Interviewer: The target is a DinB-like domain-containing protein from Chloroflexota, possibly one domain of it: MEAMMLKETAAYLERIEDLREQISSLLQTLPHEALNWRPDESSDDHAMNSIAVLATHTAGAEHFWIGEVIGGLPTTRDRAAEFETVVGDTAVLLQTLQTVRQQTRTILQTLTQEDLDGVRQAHDRVVPTRWALLHVIDHTALHLGHMQITAQLWQGGQAVNAPRWFQRLK

The starting design is a 66-residue minibinder: VDLEKMSLEELARYVREEAEKAGMNLDREELSILLYAVANRYLARNPGNGELARRFAEAAKRVEKQ

This is the structural model for those sequences.
Amino acid sequence: MEAMMLKETAAYLERIEDLREQISSLLQTLPHEALNWRPDESSDDHAMNSIAVLATHTAGAEHFWIGEVIGGLPTTRDRAAEFETVVGDTAVLLQTLQTVRQQTRTILQTLTQEDLDGVRQAHDRVVPTRWALLHVIDHTALHLGHMQITAQLWQGGQAVNAPRWFQRLK
Amino acid sequence: VDLEKMSLEELARYVREEAEKAGMNLDREELSILLYAVANRYLARNPGNGELARRFAEAAKRVEKQ
């Protein structure tokens, strides 16, 4: 437990880190071919996303909401590029996740109660800090689910050995 | 402590020292991230007076380049 972190913030961080670790664990169980595979190569209107795209997009959203909106990091996110992701191996994705992990931990360790109860500027909107943290949690959980189903489809319907909530440490 | 009279190097050192008092041992990249967060906090508190926030952000950029 982070001794200097607000208890509420620590609870959010714990959920974010658990979800990101489940993504990392999933990525490490899959061969390169599964990472870029798309379940449906239909027309350009409704192409489904690969696990590599979903992992990159999930990390990009965490970086945006916690890094840029809450933490004030320079505007660098390119959301459109996330959906064009193709990777040569798992290491690229794991490094992306590790980078955002470092950013999130550093920023959340410094949040005061005033920060947490307050607001931040997101483009042309003002959003509650707490909303942004909760959104990272629900967004990451949603896409983890998408990645898990995509992995199952690639494996011919077999379930991937992902930890369940009651089996996770913490 | 008069933050407005500090150089950018002094601002970075001040933030690092305050973080160390709070039990945080920051590497260069973490210090840069923290300096941006401090800048953003000041701007959120006082949107119409961003000079100190800009100086913290500039200090972050300098640390980032070291």

How does it sit?

Designer: Mostly on its second helix. Binder Glu30, Ile33 and Leu34 lie along the target helix running from Gln102 to Thr110, with Met24 reaching in from a loop. Binder Tyr36, Ala37 and Asn40 meet target residues Val69 to Pro74, while Arg41 and Arg45 form salt bridges with target Asp115 and Glu114. Every structure and binding effect here is a computational judgement, and none is measured.

Interviewer: The first trial is Tyr36Ile. The tyrosine rests on target Leu73 and Pro74. Is binding predicted to drop?

Designer: Yes, and no reliable pose emerges. Isoleucine is hydrophobic too, but probably cannot cover that loop as a flat ring does.

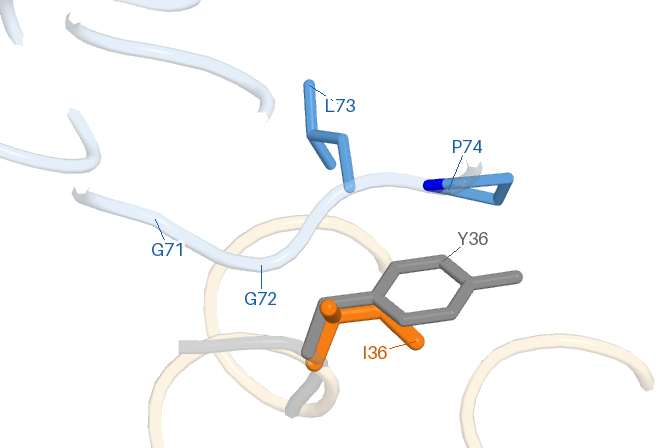
Tyr36Ile beside target Leu73 and Pro74, with the old side chain gray, the new one orange and target residues blue. Throughout, dashed lines are the polar contacts of just the one model drawn; the description keeps to bonds found in a majority of the models.

Interviewer: Leu26Pro changes a loop residue with no lasting target contact. Positive, negative or null for affinity?

Designer: Positive, as predicted, so it enters the working design. Proline makes no steady contact either, but binder Leu34 shifts from target Thr110 to Thr106, and Arg45 gains a hydrogen bond to target Thr112. A stiffer loop may reposition the helix.

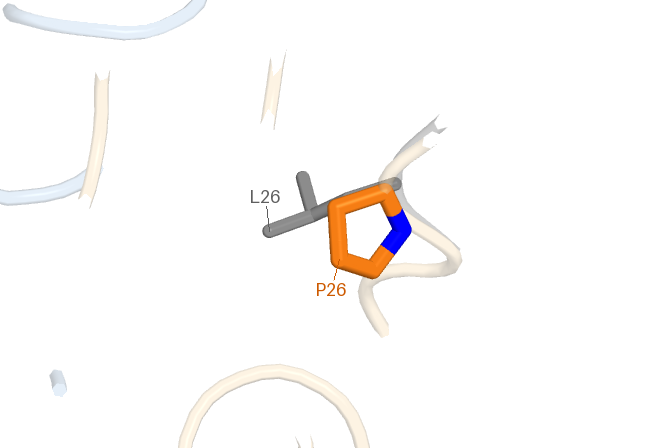
Leu26Pro, with no target residue close enough to draw.

Interviewer: Now Tyr36Arg with Arg41Gln. The tyrosine covers target Gly72 to Pro74; Arg41 pairs with Asp115 and hydrogen-bonds to Thr110's backbone. Would these hurt?

Designer: Yes, they're predicted to hurt badly, leaving the pose uncertain. A ring and a salt-bridging charge go together, so this trial cannot divide the blame.

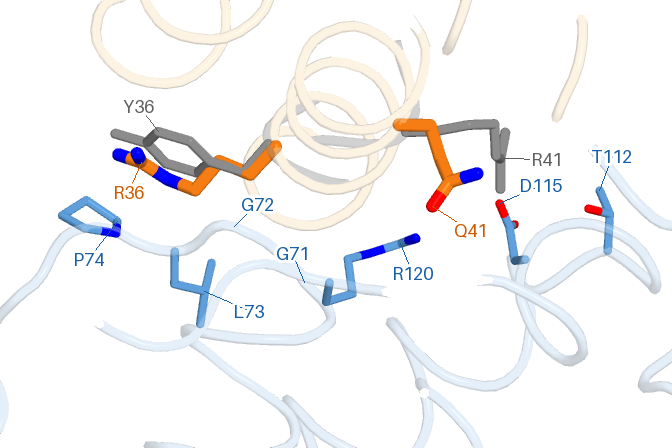
Tyr36Arg and Arg41Gln overlaid on the earlier pose, near target Leu73, Pro74 and Asp115.

Interviewer: Leu34 lies against target Thr106. Is Leu34Ala favourable?

Designer: Highly favourable in the prediction, and it's kept. Alanine only grazes target Thr110, and Arg45's hydrogen bond to Thr112 disappears. Less bulk perhaps lets the helices settle together more comfortably.

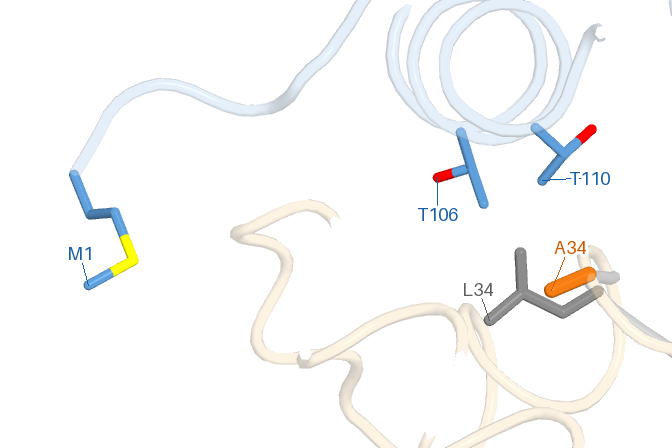
Leu34Ala near target Thr106 and Thr110.

Interviewer: Ala22 shares a backbone hydrogen bond with target Met4. Does Ala22Phe make a better binder?

Designer: No, a poorer one is predicted. Phenylalanine leans on Met4, but the hydrogen bond is gone, apparently a poor exchange.

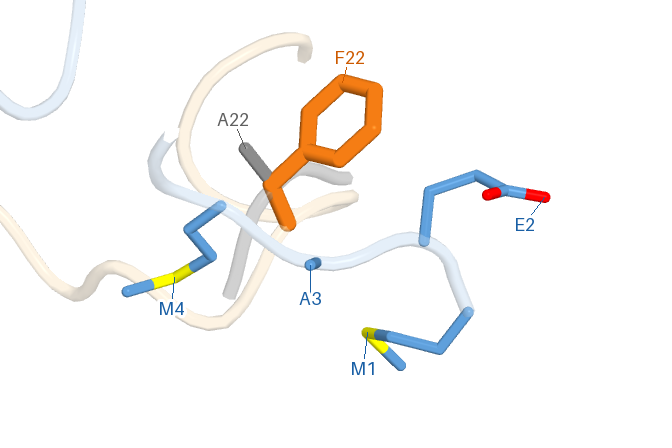
Ala22Phe beside target Met1 to Met4.

Interviewer: Met24 nestles against target Gln109. Is Met24Gln an upgrade?

Designer: No, a predicted downgrade. Glutamine hardly reaches Gln109; its polar amide probably packs less well than methionine's greasy tip.

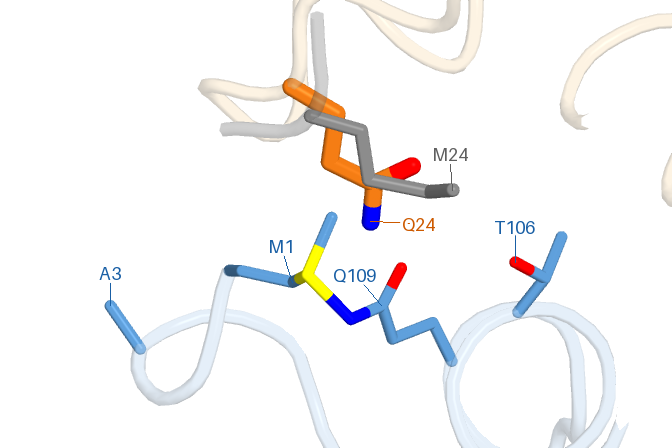
Met24Gln near target Thr106 and Gln109.

Interviewer: Assume Tyr36Gln replaces the ring lying across target Gly72 to Pro74. Is binding predicted to fall?

Designer: Yes, steeply, with no dependable placement. A flexible polar side chain seems a poor cover for that nonpolar patch.

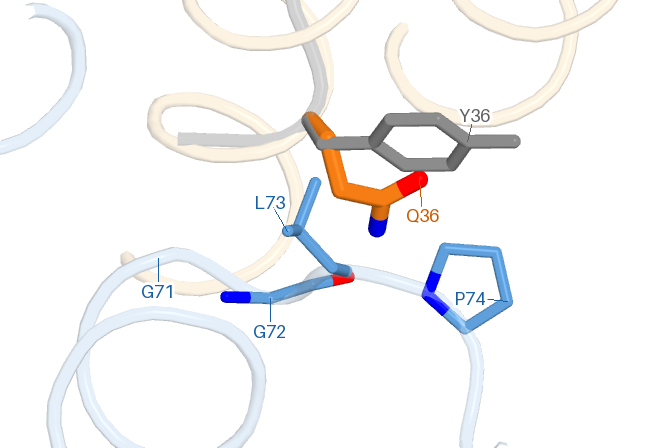
Tyr36Gln overlaid on the earlier pose, beside target Gly71 to Pro74.

Interviewer: Glu30 currently touches target Thr106. Rate Glu30Asp for affinity.

Designer: Negative, most likely, in the model. Aspartate keeps that contact and adds hydrogen bonds to target Gln102 and Thr106, so the contacts don't explain the loss.

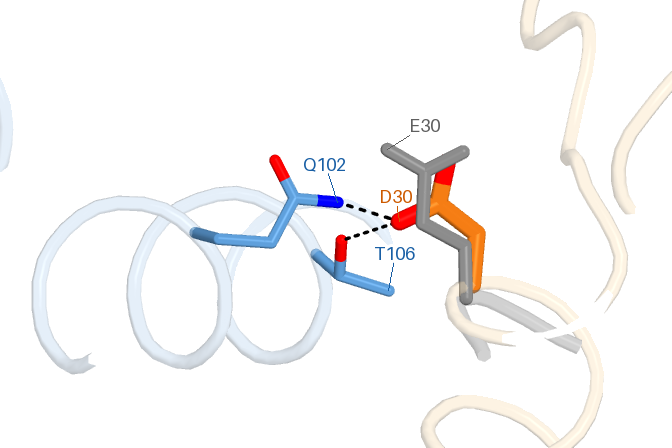
Glu30Asp beside target Gln102 and Thr106.

Interviewer: Take Glu30Ile with Ile33Phe. Glu30 meets target Thr106, and Ile33 sits among Leu73, Gln103, Thr106 and Ile107. Would the pair weaken binding?

Designer: Yes, it's expected to do so severely, and the pose becomes doubtful. Phenylalanine may overfill that hollow, or isoleucine may suit the polar edge poorly; neither is isolated.

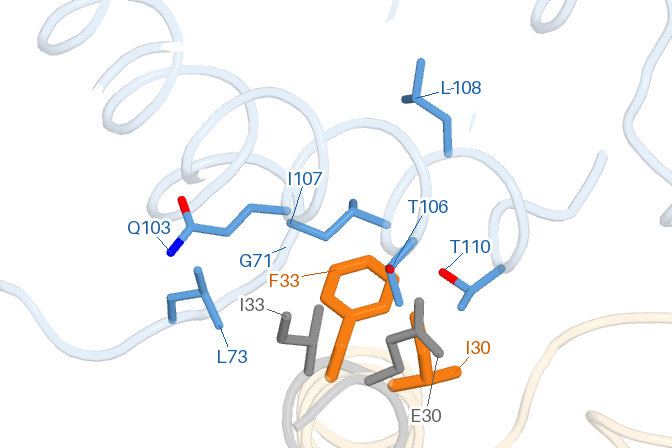
Glu30Ile and Ile33Phe overlaid on the earlier pose, near target Leu73, Gln103, Thr106 and Ile107.

Interviewer: Ala37 makes a backbone hydrogen bond with target Gly71, and Arg45 pairs with Glu114. Is Ala37Ile with Arg45Lys favourable?

Designer: No, it's computed to be very unfavourable, without a convincing pose. Lysine preserves the charge, so I suspect crowding where the backbones meet, though either edit could be responsible.

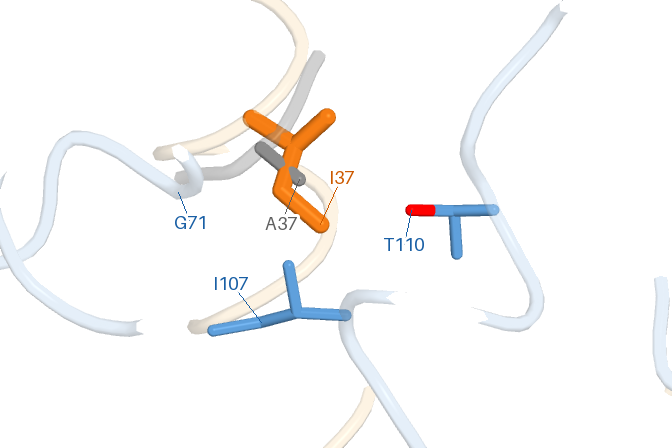
Ala37Ile near target Gly71, Ile107 and Thr110.

Interviewer: Arg54Asp and Ala57Arg change third-helix residues that make no steady target contact. Does that version bind better than the working design?

Designer: Yes, it's predicted to, and both carry forward. Neither new residue engages the target, and binder Tyr36 loses its contact with Gly72. The interface doesn't account for the gain, and neither edit can take the credit alone.

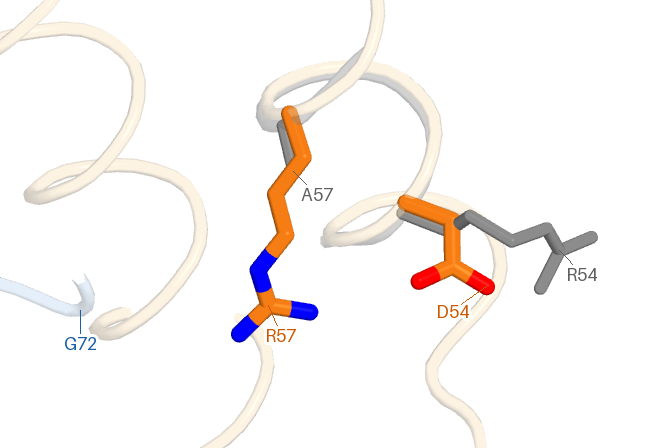
Arg54Asp and Ala57Arg, with target Gly72.

Interviewer: Ala34 just brushes target Thr110. Is Ala34Leu an upgrade?

Designer: No, a large predicted downgrade. Leucine presses on target Thr106 again. Both directions of this swap now suggest that the spot prefers a small residue.

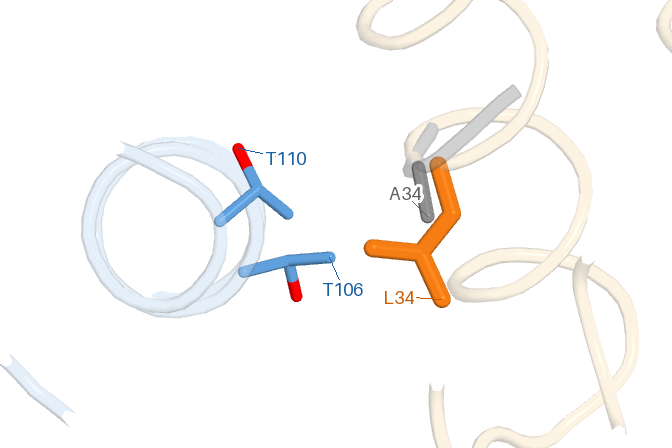
Ala34Leu near target Thr106 and Thr110.

Interviewer: Suppose Ile33Gln goes into the hollow formed by target Leu73, Gln103, Thr106 and Ile107. Is binding predicted to drop?

Designer: No, it's predicted to stay about level, and the working design keeps isoleucine. Glutamine retains only Leu73 and Gln103, so the other contacts may be dispensable.

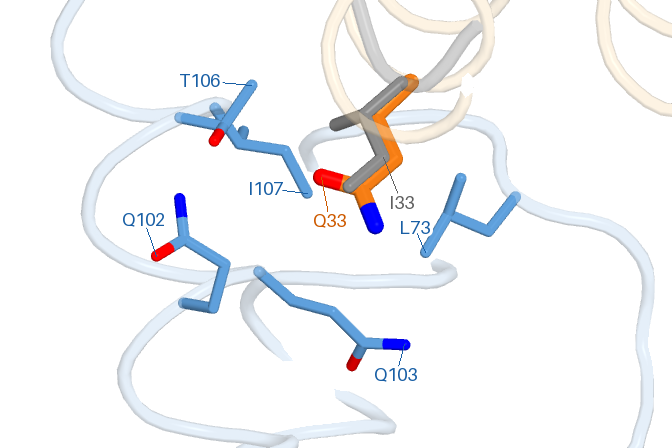
Ile33Gln among target Leu73, Gln103, Thr106 and Ile107.

Interviewer: Tyr36 covers target Leu73 and Pro74, and Ala37 bonds to Gly71. How do you rate Tyr36Met with Ala37Gln?

Designer: Strongly negative for predicted affinity, with no trustworthy pose. Losing the ring or enlarging its neighbour could each disturb the fit against that loop.

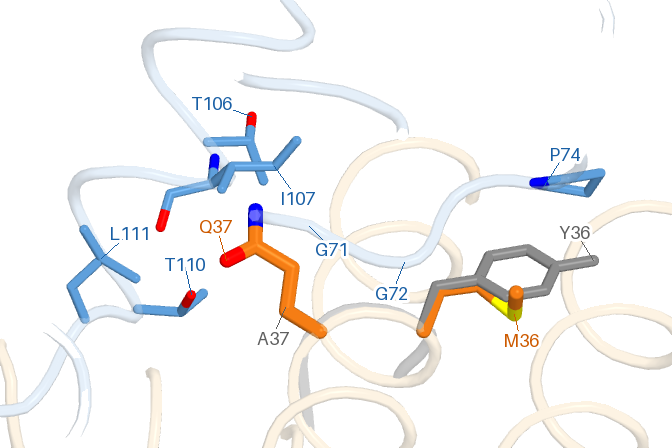
Tyr36Met and Ala37Gln overlaid on the earlier pose, near target Gly71, Pro74 and Ile107.

Interviewer: Next, Ala22Val with Arg41Glu. Ala22 now skims target Ala3 and Met4, while Arg41 holds Asp115 and Thr110's backbone. Would this hurt?

Designer: Yes, a great deal by prediction, and the placement is unresolved. Glutamate facing Asp115 would turn attraction into repulsion, a plausible cause, although valine may contribute.

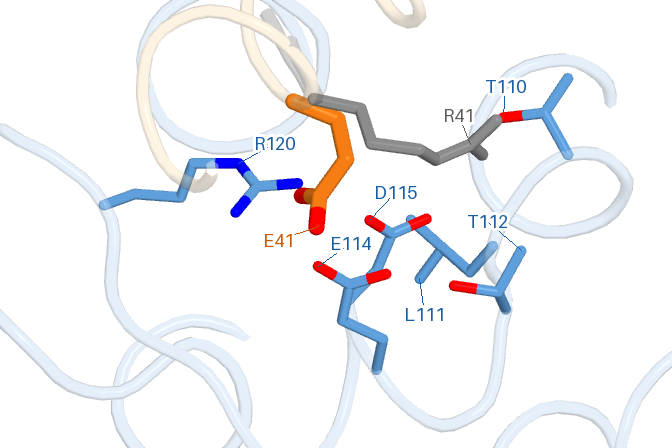
Arg41Glu overlaid on the earlier pose, near target Thr110, Glu114 and Asp115.

Interviewer: Asp27 is in a loop, with no regular target contact, and Ala37 meets target Gly71. Is Asp27His with Ala37Asn favourable?

Designer: No, markedly unfavourable as modelled, and no clear pose results. A larger residue at 37 again accompanies a loss, which suggests tight space, but it always comes with another edit.

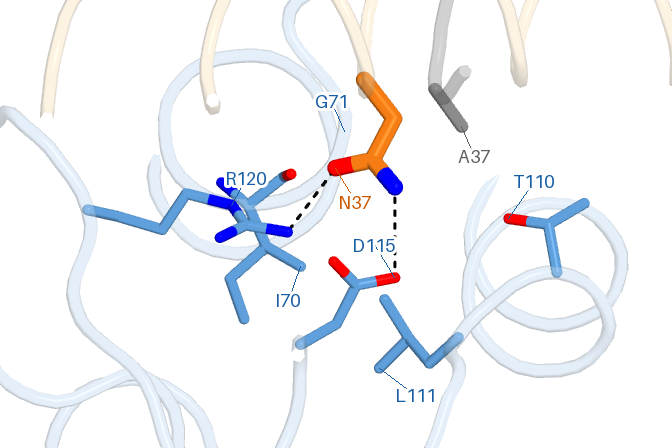
Ala37Asn near target Ile70, Gly71 and Thr110.

Interviewer: What about Tyr36Arg alone, replacing the ring on target Leu73 and Pro74? A better binder?

Designer: No, a far poorer one is predicted, lacking a settled pose. So this edit is damaging even with Arg41 intact. A long, charged chain presumably cannot stand in for the ring.

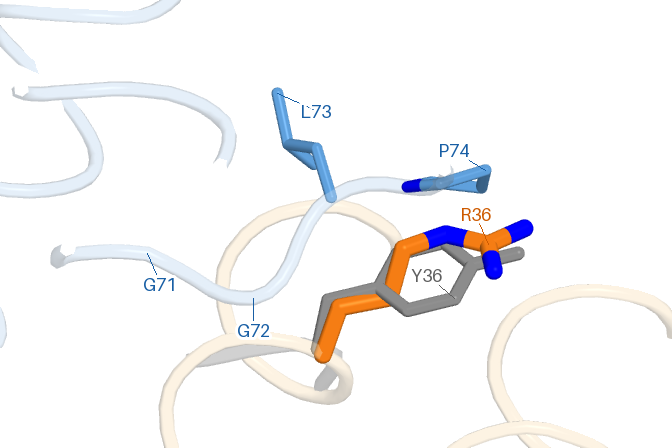
Tyr36Arg overlaid on the earlier pose, beside target Gly71 to Pro74.

Interviewer: Lys65, near the binder's end, has no stable target contact. Is Lys65Arg an upgrade?

Designer: More of a predicted sidegrade, and it isn't kept. Arginine carries the same charge and also stays clear of the target.

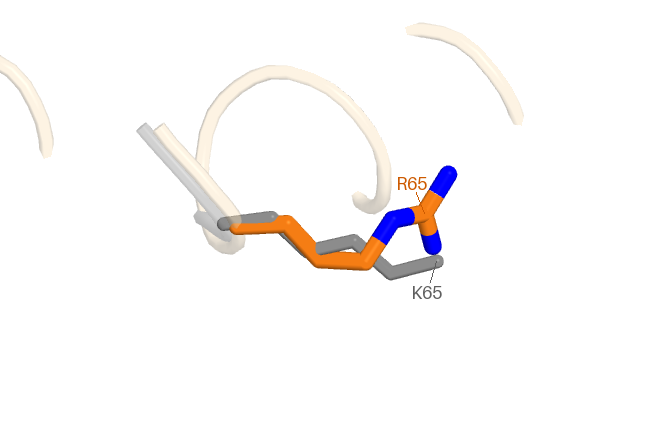
Lys65Arg, with no target residue close enough to draw.

Interviewer: Assume Tyr36Ile is introduced into the present working design, where tyrosine still lies on target Leu73 and Pro74. Is binding predicted to drop?

Designer: Yes, sharply, and again the pose is unreliable. The gains elsewhere don't appear to make the ring expendable.

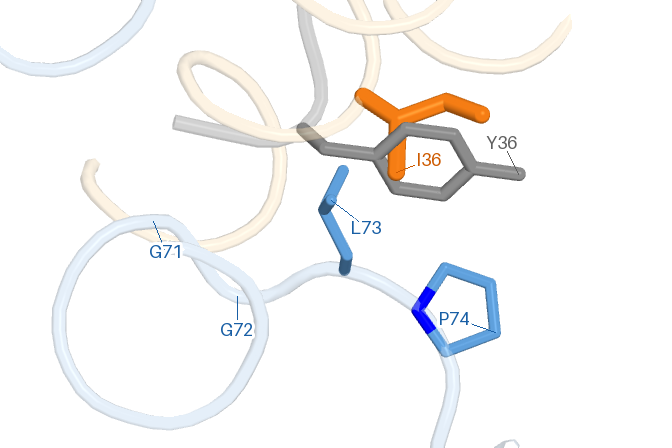
Tyr36Ile beside target Gly71 to Pro74.

Interviewer: Which design comes out best overall?

Designer: The one carrying Leu26Pro, Leu34Ala, Arg54Asp and Ala57Arg. It's predicted to bind far better than the start, with a confidently modelled interface: VDLEKMSLEELARYVREEAEKAGMNPDREELSIALYAVANRYLARNPGNGELADRFREAAKRVEKQ

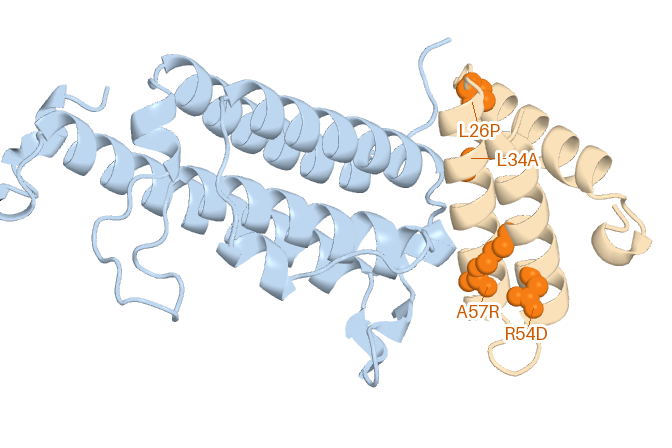
The final complex, with the target pale blue, the binder pale orange and side chains that differ from the start as orange spheres.

Interviewer: What does this target want from a binder?

Designer: The predictions favour a helix with tyrosine at 36 over target Leu73 and Pro74, and a small residue at 34 facing Thr106 and Thr110. Alanine at 37 and asparagine at 40 hydrogen-bond to the target backbone between Val69 and Gly71, while arginines at 41 and 45 complement Asp115 and Glu114. Support for those four is less direct, since Asn40 is never varied and the others change only alongside a second edit.

At the edges, the predictions prefer methionine to glutamine at 24, glutamate to aspartate at 30 and alanine to phenylalanine at 22, while 33 accepts isoleucine or glutamine. Away from the target, they favour proline at 26 and the Asp54 and Arg57 pair. They argue against replacing Tyr36 or restoring leucine at 34 and, more tentatively, against bulk at 37 or a negative charge at 41.